The target was sarcosine oxidase subunit gamma from Yoonia.

Target sequence: MARLIALGAFGDLLPLQVGDVTCTEVVRETLFSVAPYRGQQKAVSAGLKTQLGLTLPAVGRRRAAGDVICQWIGHDAWIVSAPVTLDGLAAVTDQSDGYATLEITGASVEAVLARLVPLDLRSATFKVNHTARSLLGHLPVSITRTGPQAFEVMVMRSMAASLVHDLQEAMTGVAARGSA

Starting minibinder sequence: DDEDGEKFTKEEVAKALRLALKQKGLSPEQIEKIVEEFIKNFKGDPETGKFSVEDITYILQWAKQKVAEANQ

The predicted pose of the binder on its target:
Amino acid sequence: MARLIALGAFGDLLPLQVGDVTCTEVVRETLFSVAPYRGQQKAVSAGLKTQLGLTLPAVGRRRAAGDVICQWIGHDAWIVSAPVTLDGLAAVTDQSDGYATLEITGASVEAVLARLVPLDLRSATFKVNHTARSLLGHLPVSITRTGPQAFEVMVMRSMAASLVHDLQEAMTGVAARGSA
Amino acid sequence: DDEDGEKFTKEEVAKALRLALKQKGLSPEQIEKIVEEFIKNFKGDPETGKFSVEDITYILQWAKQKVAEANQ
């Protein structure tokens, strides 16, 4: 049986650069959604600590231990980038092919995102490892600050091309207004 | 983000320990022996009986040593 070469969620749409802003694919081999059963969040947090070296972050937060992340994604659920064993404590679902994630970086990144996202993303308000469930244009996304001029945007895999299109349009608009 | 302030009951730590040992492929008999020793030997905070994140890290290292000793 011949094996097909797997394309990333964004195919050849990334990398993308317009002006001083760049979008690149974030590749994670695995993603698992974790939804703790009622009353079990603390046990789940202890379980993540013992297995992955990180505890369950609060609502609106992300934690990382090396390359492994755990990120709140809304509705009492988190996404974890490594396999976990939480039988009896949480619903764990393999989502490795369910999401598409890109990193958007650059000096103008906040200006680009401000055209699309109805949140105050300035660093004083939305700090590194803060994450939010929001719309980007009309697309439901998770958006996370990862650095002073860096964000991750995660979307359902089926919406990957729409995400890139909307970002490219906003990046073009910002570049047209810039003095550079 | 208040990871260091998070506290856990002995029951929560025991559940986490069981799952971590199961992930490592230990038998149910091996797991319950180690968990029984944890319950017997670790009391947590004298006033609350709860465990910190640092306590969990230590307990995991202790449990790994118990696994290594049993496999000799």

All structures and binding effects described here were computed, not measured.

The first trial made the replacement Ala20→Phe in the binder's first helix, where the alanine had only grazed the target's Thr50 and Gln51. It was predicted to strengthen binding, and the variant became the working design. Phe20 made only light contact with Thr50, and the binder's Gln23 lost its hydrogen bond to Gln51, so the contacts did not explain the gain.

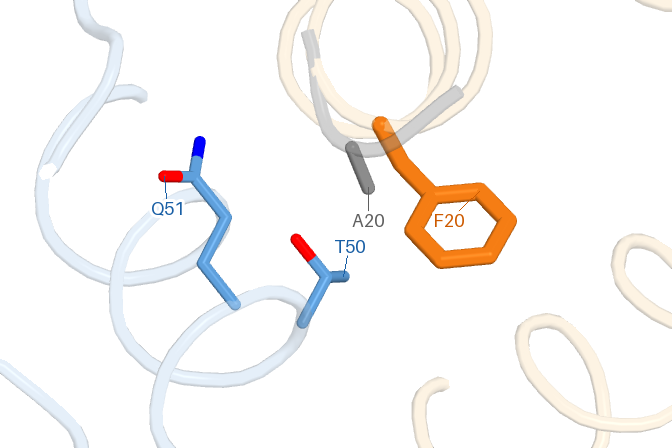
Ala20→Phe beside target Thr50 and Gln51, with the old side chain in gray, the new one in orange and target residues in blue. Throughout, dashed lines are the polar contacts of just the one model drawn; only those that persist from model to model count as bonds in the text.

Trial 2 combined Glu3→Ala, in the binder's N-terminal loop, with Lys22→Leu, in its first helix. Glu3 had formed a salt bridge with target Lys49, hydrogen-bonded to the side chain and backbone of Thr55, and rested against Thr55 and Arg63. Lys22 had formed a salt bridge with target Asp87. The pair was predicted to be highly deleterious and was dropped. The binder could no longer be placed reliably on the target. Neither new side chain could supply the original polar interactions, a likely cause, though their separate effects were unknown.

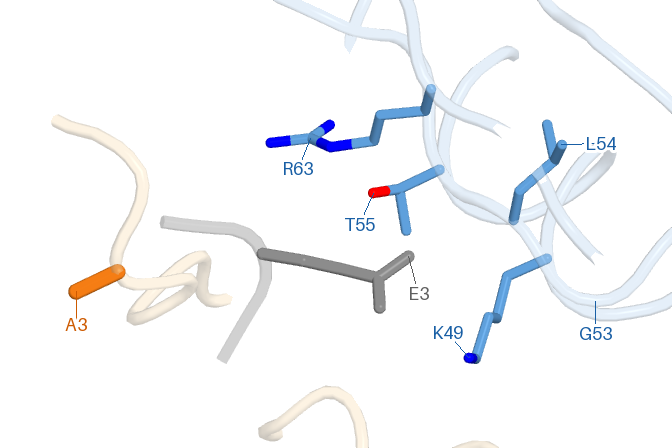
Glu3→Ala, with the variant laid onto the earlier design's pose, near target Lys49, Thr55 and Arg63.

In trial 3, Glu3→Tyr alone replaced the glutamate that had engaged target Lys49, Thr55 and Arg63. The modelled interaction got weaker, so Glu3 stayed. The tyrosine found no lasting contact, and the binder's Glu6 lost its salt bridge to target Lys42. A neutral ring was probably a poor substitute for a carboxylate near these basic residues, and may have unsettled the neighbouring stretch of loop.

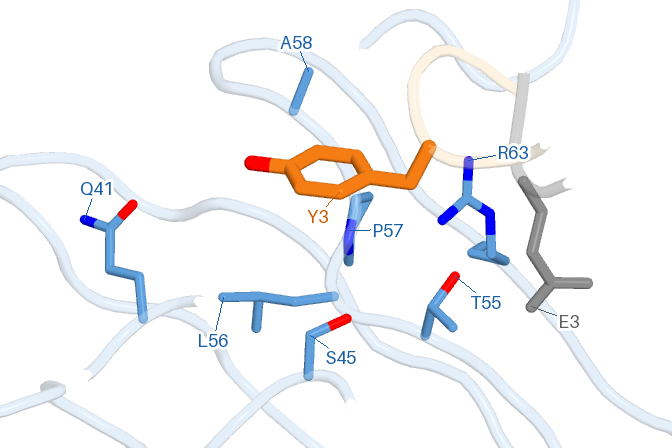
Glu3→Tyr among target residues including Ser45, Thr55, Leu56 and Arg63.

Trial 4 introduced Leu60→Phe in the binder's third helix, where the leucine had lain against target Thr50. This variant was predicted to bind much more weakly and was set aside. It had no dependable bound arrangement, perhaps because the larger, rigid ring did not fit the space that leucine had filled.

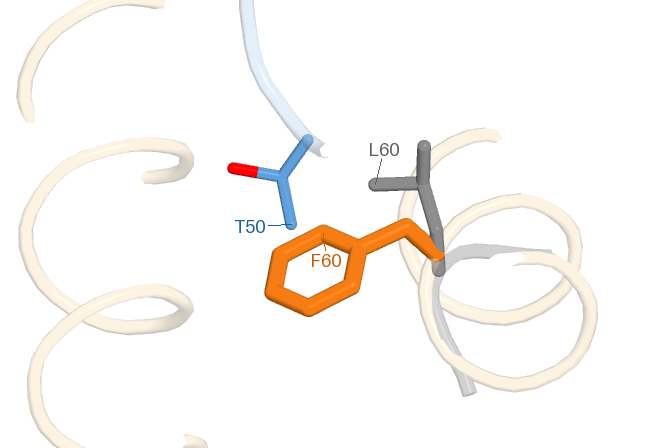
Leu60→Phe next to target Thr50.

Leu19→Pro, in trial 5, changed a residue of the binder's first helix that had nestled against Thr85, Leu86 and Leu89 in a target loop. The replacement was predicted to be very harmful and was not kept. How the variant would sit on the target was uncertain. Proline lacks the backbone amide hydrogen that a helix relies on, so it probably distorted the helix as well as removing hydrophobic contact.

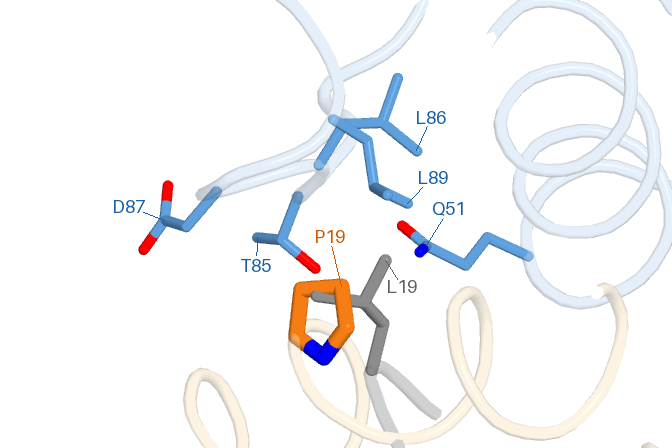
Leu19→Pro with target Gln51, Thr85, Leu86, Asp87 and Leu89.

Trial 6 tested Glu12→Gln, earlier in the same helix, where the glutamate had leaned on target Lys42 and Ala43. It was predicted to weaken binding greatly, and the working design was unchanged. No trustworthy model of the complex emerged. Glutamine has nearly the shape of glutamate but no charge, which suggested that a negative charge near Lys42 mattered even without a direct salt bridge.

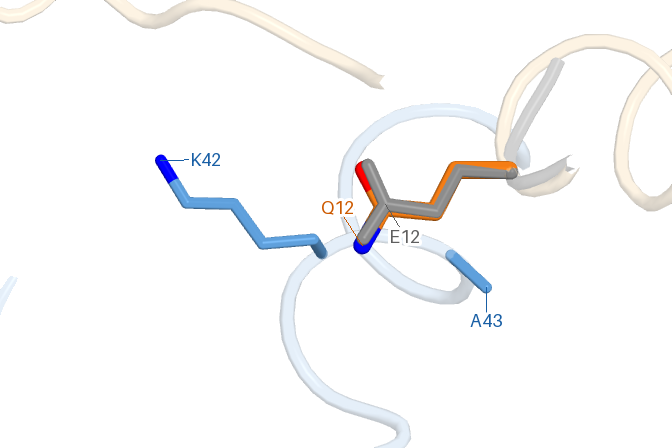
Glu12→Gln beside target Lys42 and Ala43.

In trial 7, Glu12→Lys put a positive charge in place of that same glutamate against target Lys42 and Ala43. The modelled interaction became far weaker, and the lysine was discarded. With the binder's position unresolved, no new contacts could be read, but repulsion from Lys42 was a plausible cause.

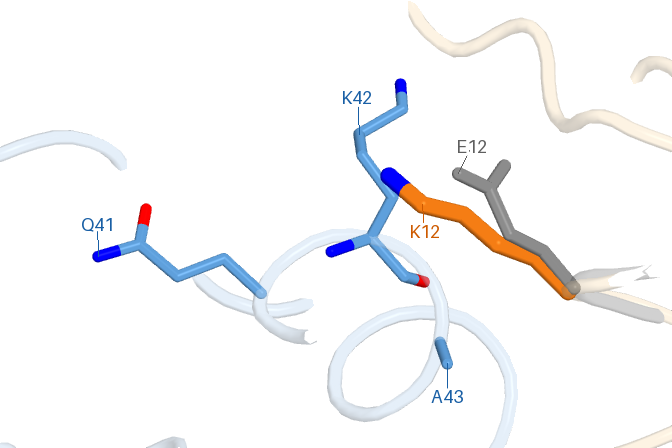
Glu12→Lys, with the variant superimposed on the earlier design's pose, near target Gln41, Lys42 and Ala43.

Trial 8 made the replacement Glu12→Asp, shortening the side chain that had touched target Lys42 and Ala43 by one carbon. The variant was predicted to bind more tightly and became the working design. Asp12 kept the same partners, although the backbone of binder Lys7 lost a hydrogen bond to Lys42. The retained charge probably explained why aspartate was tolerated, but its advantage over glutamate was not evident from the contacts.

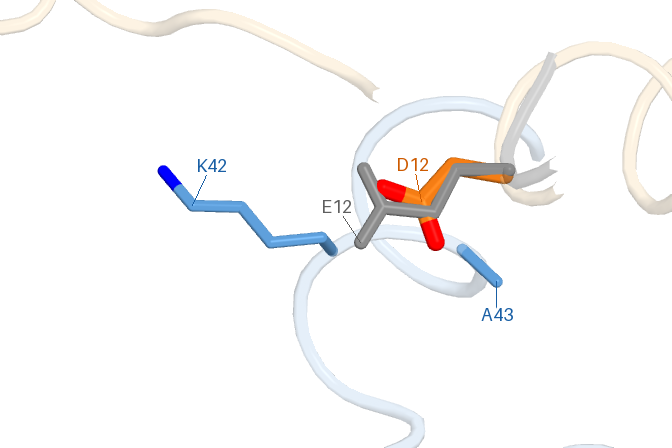
Glu12→Asp alongside target Lys42 and Ala43.

Trial 9 paired Leu19→Val in the binder's first helix with Tyr58→Glu in its third. Leu19 had contacted target Thr85, Leu86 and Leu89, whereas Tyr58 had no persistent partner on the target. Together they were predicted to be beneficial, and both were carried forward. Val19 touched Leu86 and Leu89 but not Thr85. The binder's Phe20 now settled against target Thr50, and its Gln23 lay against target Gln51 with their hydrogen bond restored. The smaller valine may have let the helix seat more closely, but neither replacement was tested alone, so the credit could not be assigned.

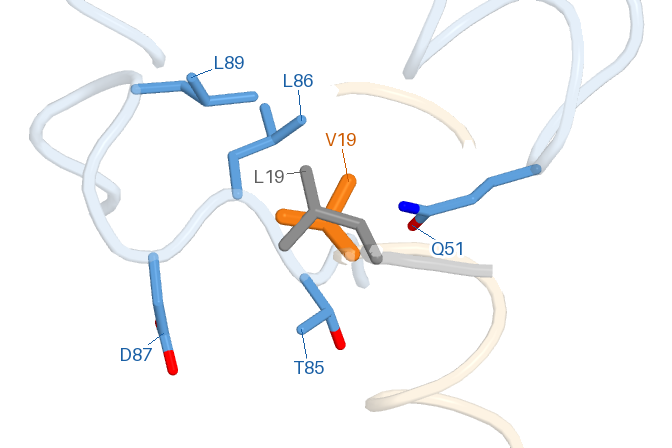
Leu19→Val near target Gln51, Thr85, Leu86, Asp87 and Leu89.

Trial 10 returned to the binder's N-terminal loop with Glu3→Ile. The glutamate had still held its salt bridge to target Lys49, its hydrogen bonds to Thr55 and its contact with Arg63. The replacement was predicted to weaken binding sharply and was rejected. Ile3 sat against target Thr55 and Leu56, and binder Val19 picked up contact with target Thr85. This packing apparently could not make up for the lost charge pairing and hydrogen bonds.

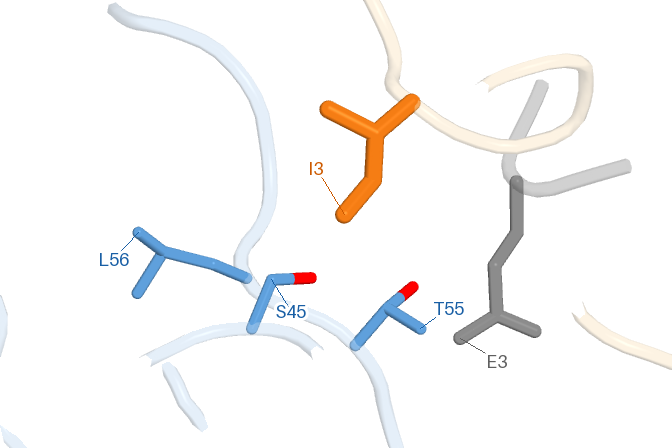
Glu3→Ile, with the old binder laid onto the new pose, near target Ser45, Thr55 and Leu56.

In trial 11, Ser52→Thr altered a binder loop residue that had made no stable contact with the target. It was predicted to be roughly neutral, and the working design kept serine. Threonine did not engage the target either, so its extra methyl group probably had little to act on.

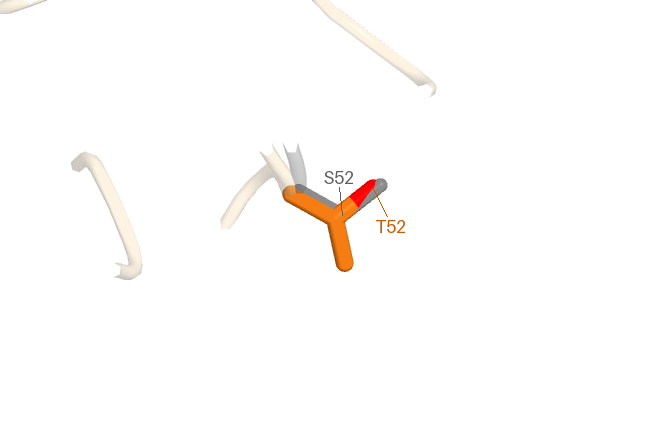
Ser52→Thr, with no target residue close enough to be drawn.

Ile39→Tyr followed in trial 12, at a position in the binder's second helix that lay outside the interface. The modelled interaction stayed about as strong, and the replacement was not adopted. The tyrosine also remained clear of the target, which presumably explained why its ring and hydroxyl made little difference.

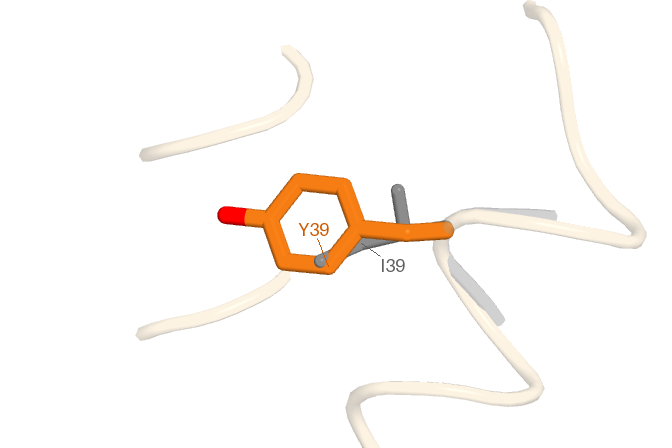
Ile39→Tyr, with no target residue near enough to appear.

Trial 13 made the replacement Asp12→Val in the binder's first helix, where aspartate had rested on target Lys42 and Ala43. It was predicted to be strongly deleterious, so Asp12 remained. The variant had no reliable placement on the target. Valine is close to aspartate in size, and together with the glutamine and lysine results this pointed to the loss of negative charge as the likely cause.

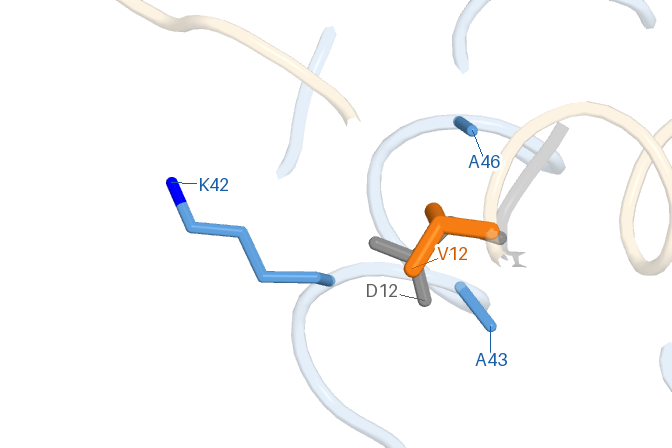
Asp12→Val beside target Lys42, Ala43 and Ala46.

In trial 14, Glu6→Lys reversed a charge in the binder's N-terminal loop. Glu6 had lain along target Lys42, forming a salt bridge with it and a hydrogen bond with Ser45. The variant was predicted to bind far more weakly and was not retained. Its bound position could not be established. The likeliest explanation was that an attraction to Lys42 had turned into a repulsion.

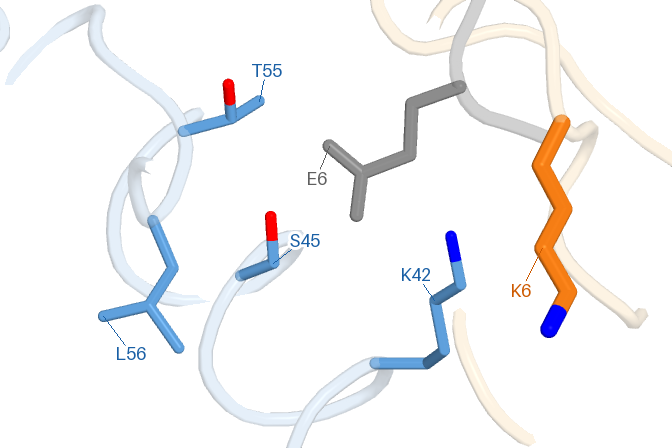
Glu6→Lys, with the variant overlaid on the earlier design's pose, near target Lys42, Ser45, Thr55 and Leu56.

Trial 15 applied Glu47→Lys to a binder loop residue that had not touched the target consistently. The replacement was predicted to be harmless but no real help, and it was left out. Lys47 likewise found no partner, suggesting that the effects of the earlier charge reversals came from local interactions more than from the binder's overall charge.

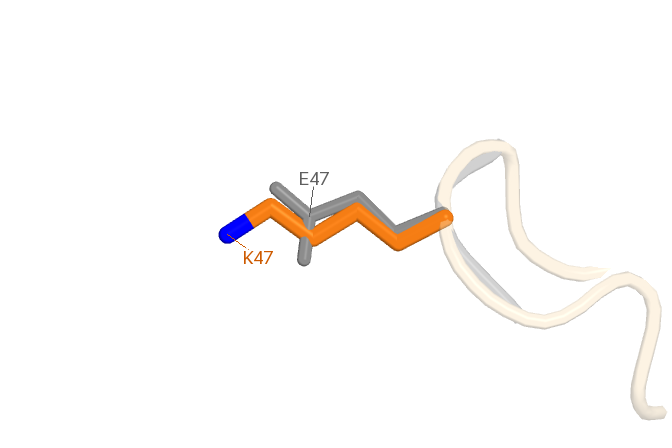
Glu47→Lys, with no target residue within drawing range.

The best design overall was the working design from trial 9, carrying Glu12→Asp, Leu19→Val, Ala20→Phe and Tyr58→Glu. It was predicted to bind much more tightly than the starting design, and its interface was modelled with confidence.

Final sequence: DDEDGEKFTKEDVAKALRVFLKQKGLSPEQIEKIVEEFIKNFKGDPETGKFSVEDITEILQWAKQKVAEANQ

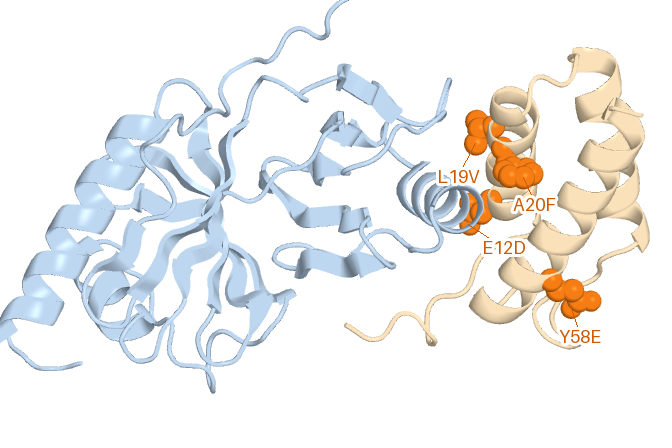
The whole final complex, with the target in pale blue, the binder in pale orange and the side chains that differ from the start as orange spheres.

Against this target, the predictions favored acidic binder residues facing the target's Lys42, Lys49 and Arg63. Glutamate suited position 3, where it paired with Lys49 and hydrogen-bonded to Thr55, and position 6, where it engaged Lys42 and Ser45. Position 12 appeared to need a negative charge, with aspartate preferred. Binder Asp1 and Lys22 added salt bridges to target Arg63 and Asp87, respectively, although neither was tested on its own.

The predictions also favored closely fitted hydrophobic side chains: phenylalanine at binder position 20 and leucine at 60 against target Thr50, and an aliphatic residue at 19 against Leu86 and Leu89, where valine was tried only alongside Glu58. The binder's Phe8, Ala16, Val53 and Ile56 covered the target helix from Lys42 to Lys49, while its Lys15 and Gln23 hydrogen-bonded to target Gln40 and Gln51, but none of these was varied. The replacements to avoid, according to the predictions, were uncharged residues at 3 or 12, lysine at 6 or 12, proline at 19 and phenylalanine at 60. Those tried outside the interface at 39, 47 and 52 made little predicted difference.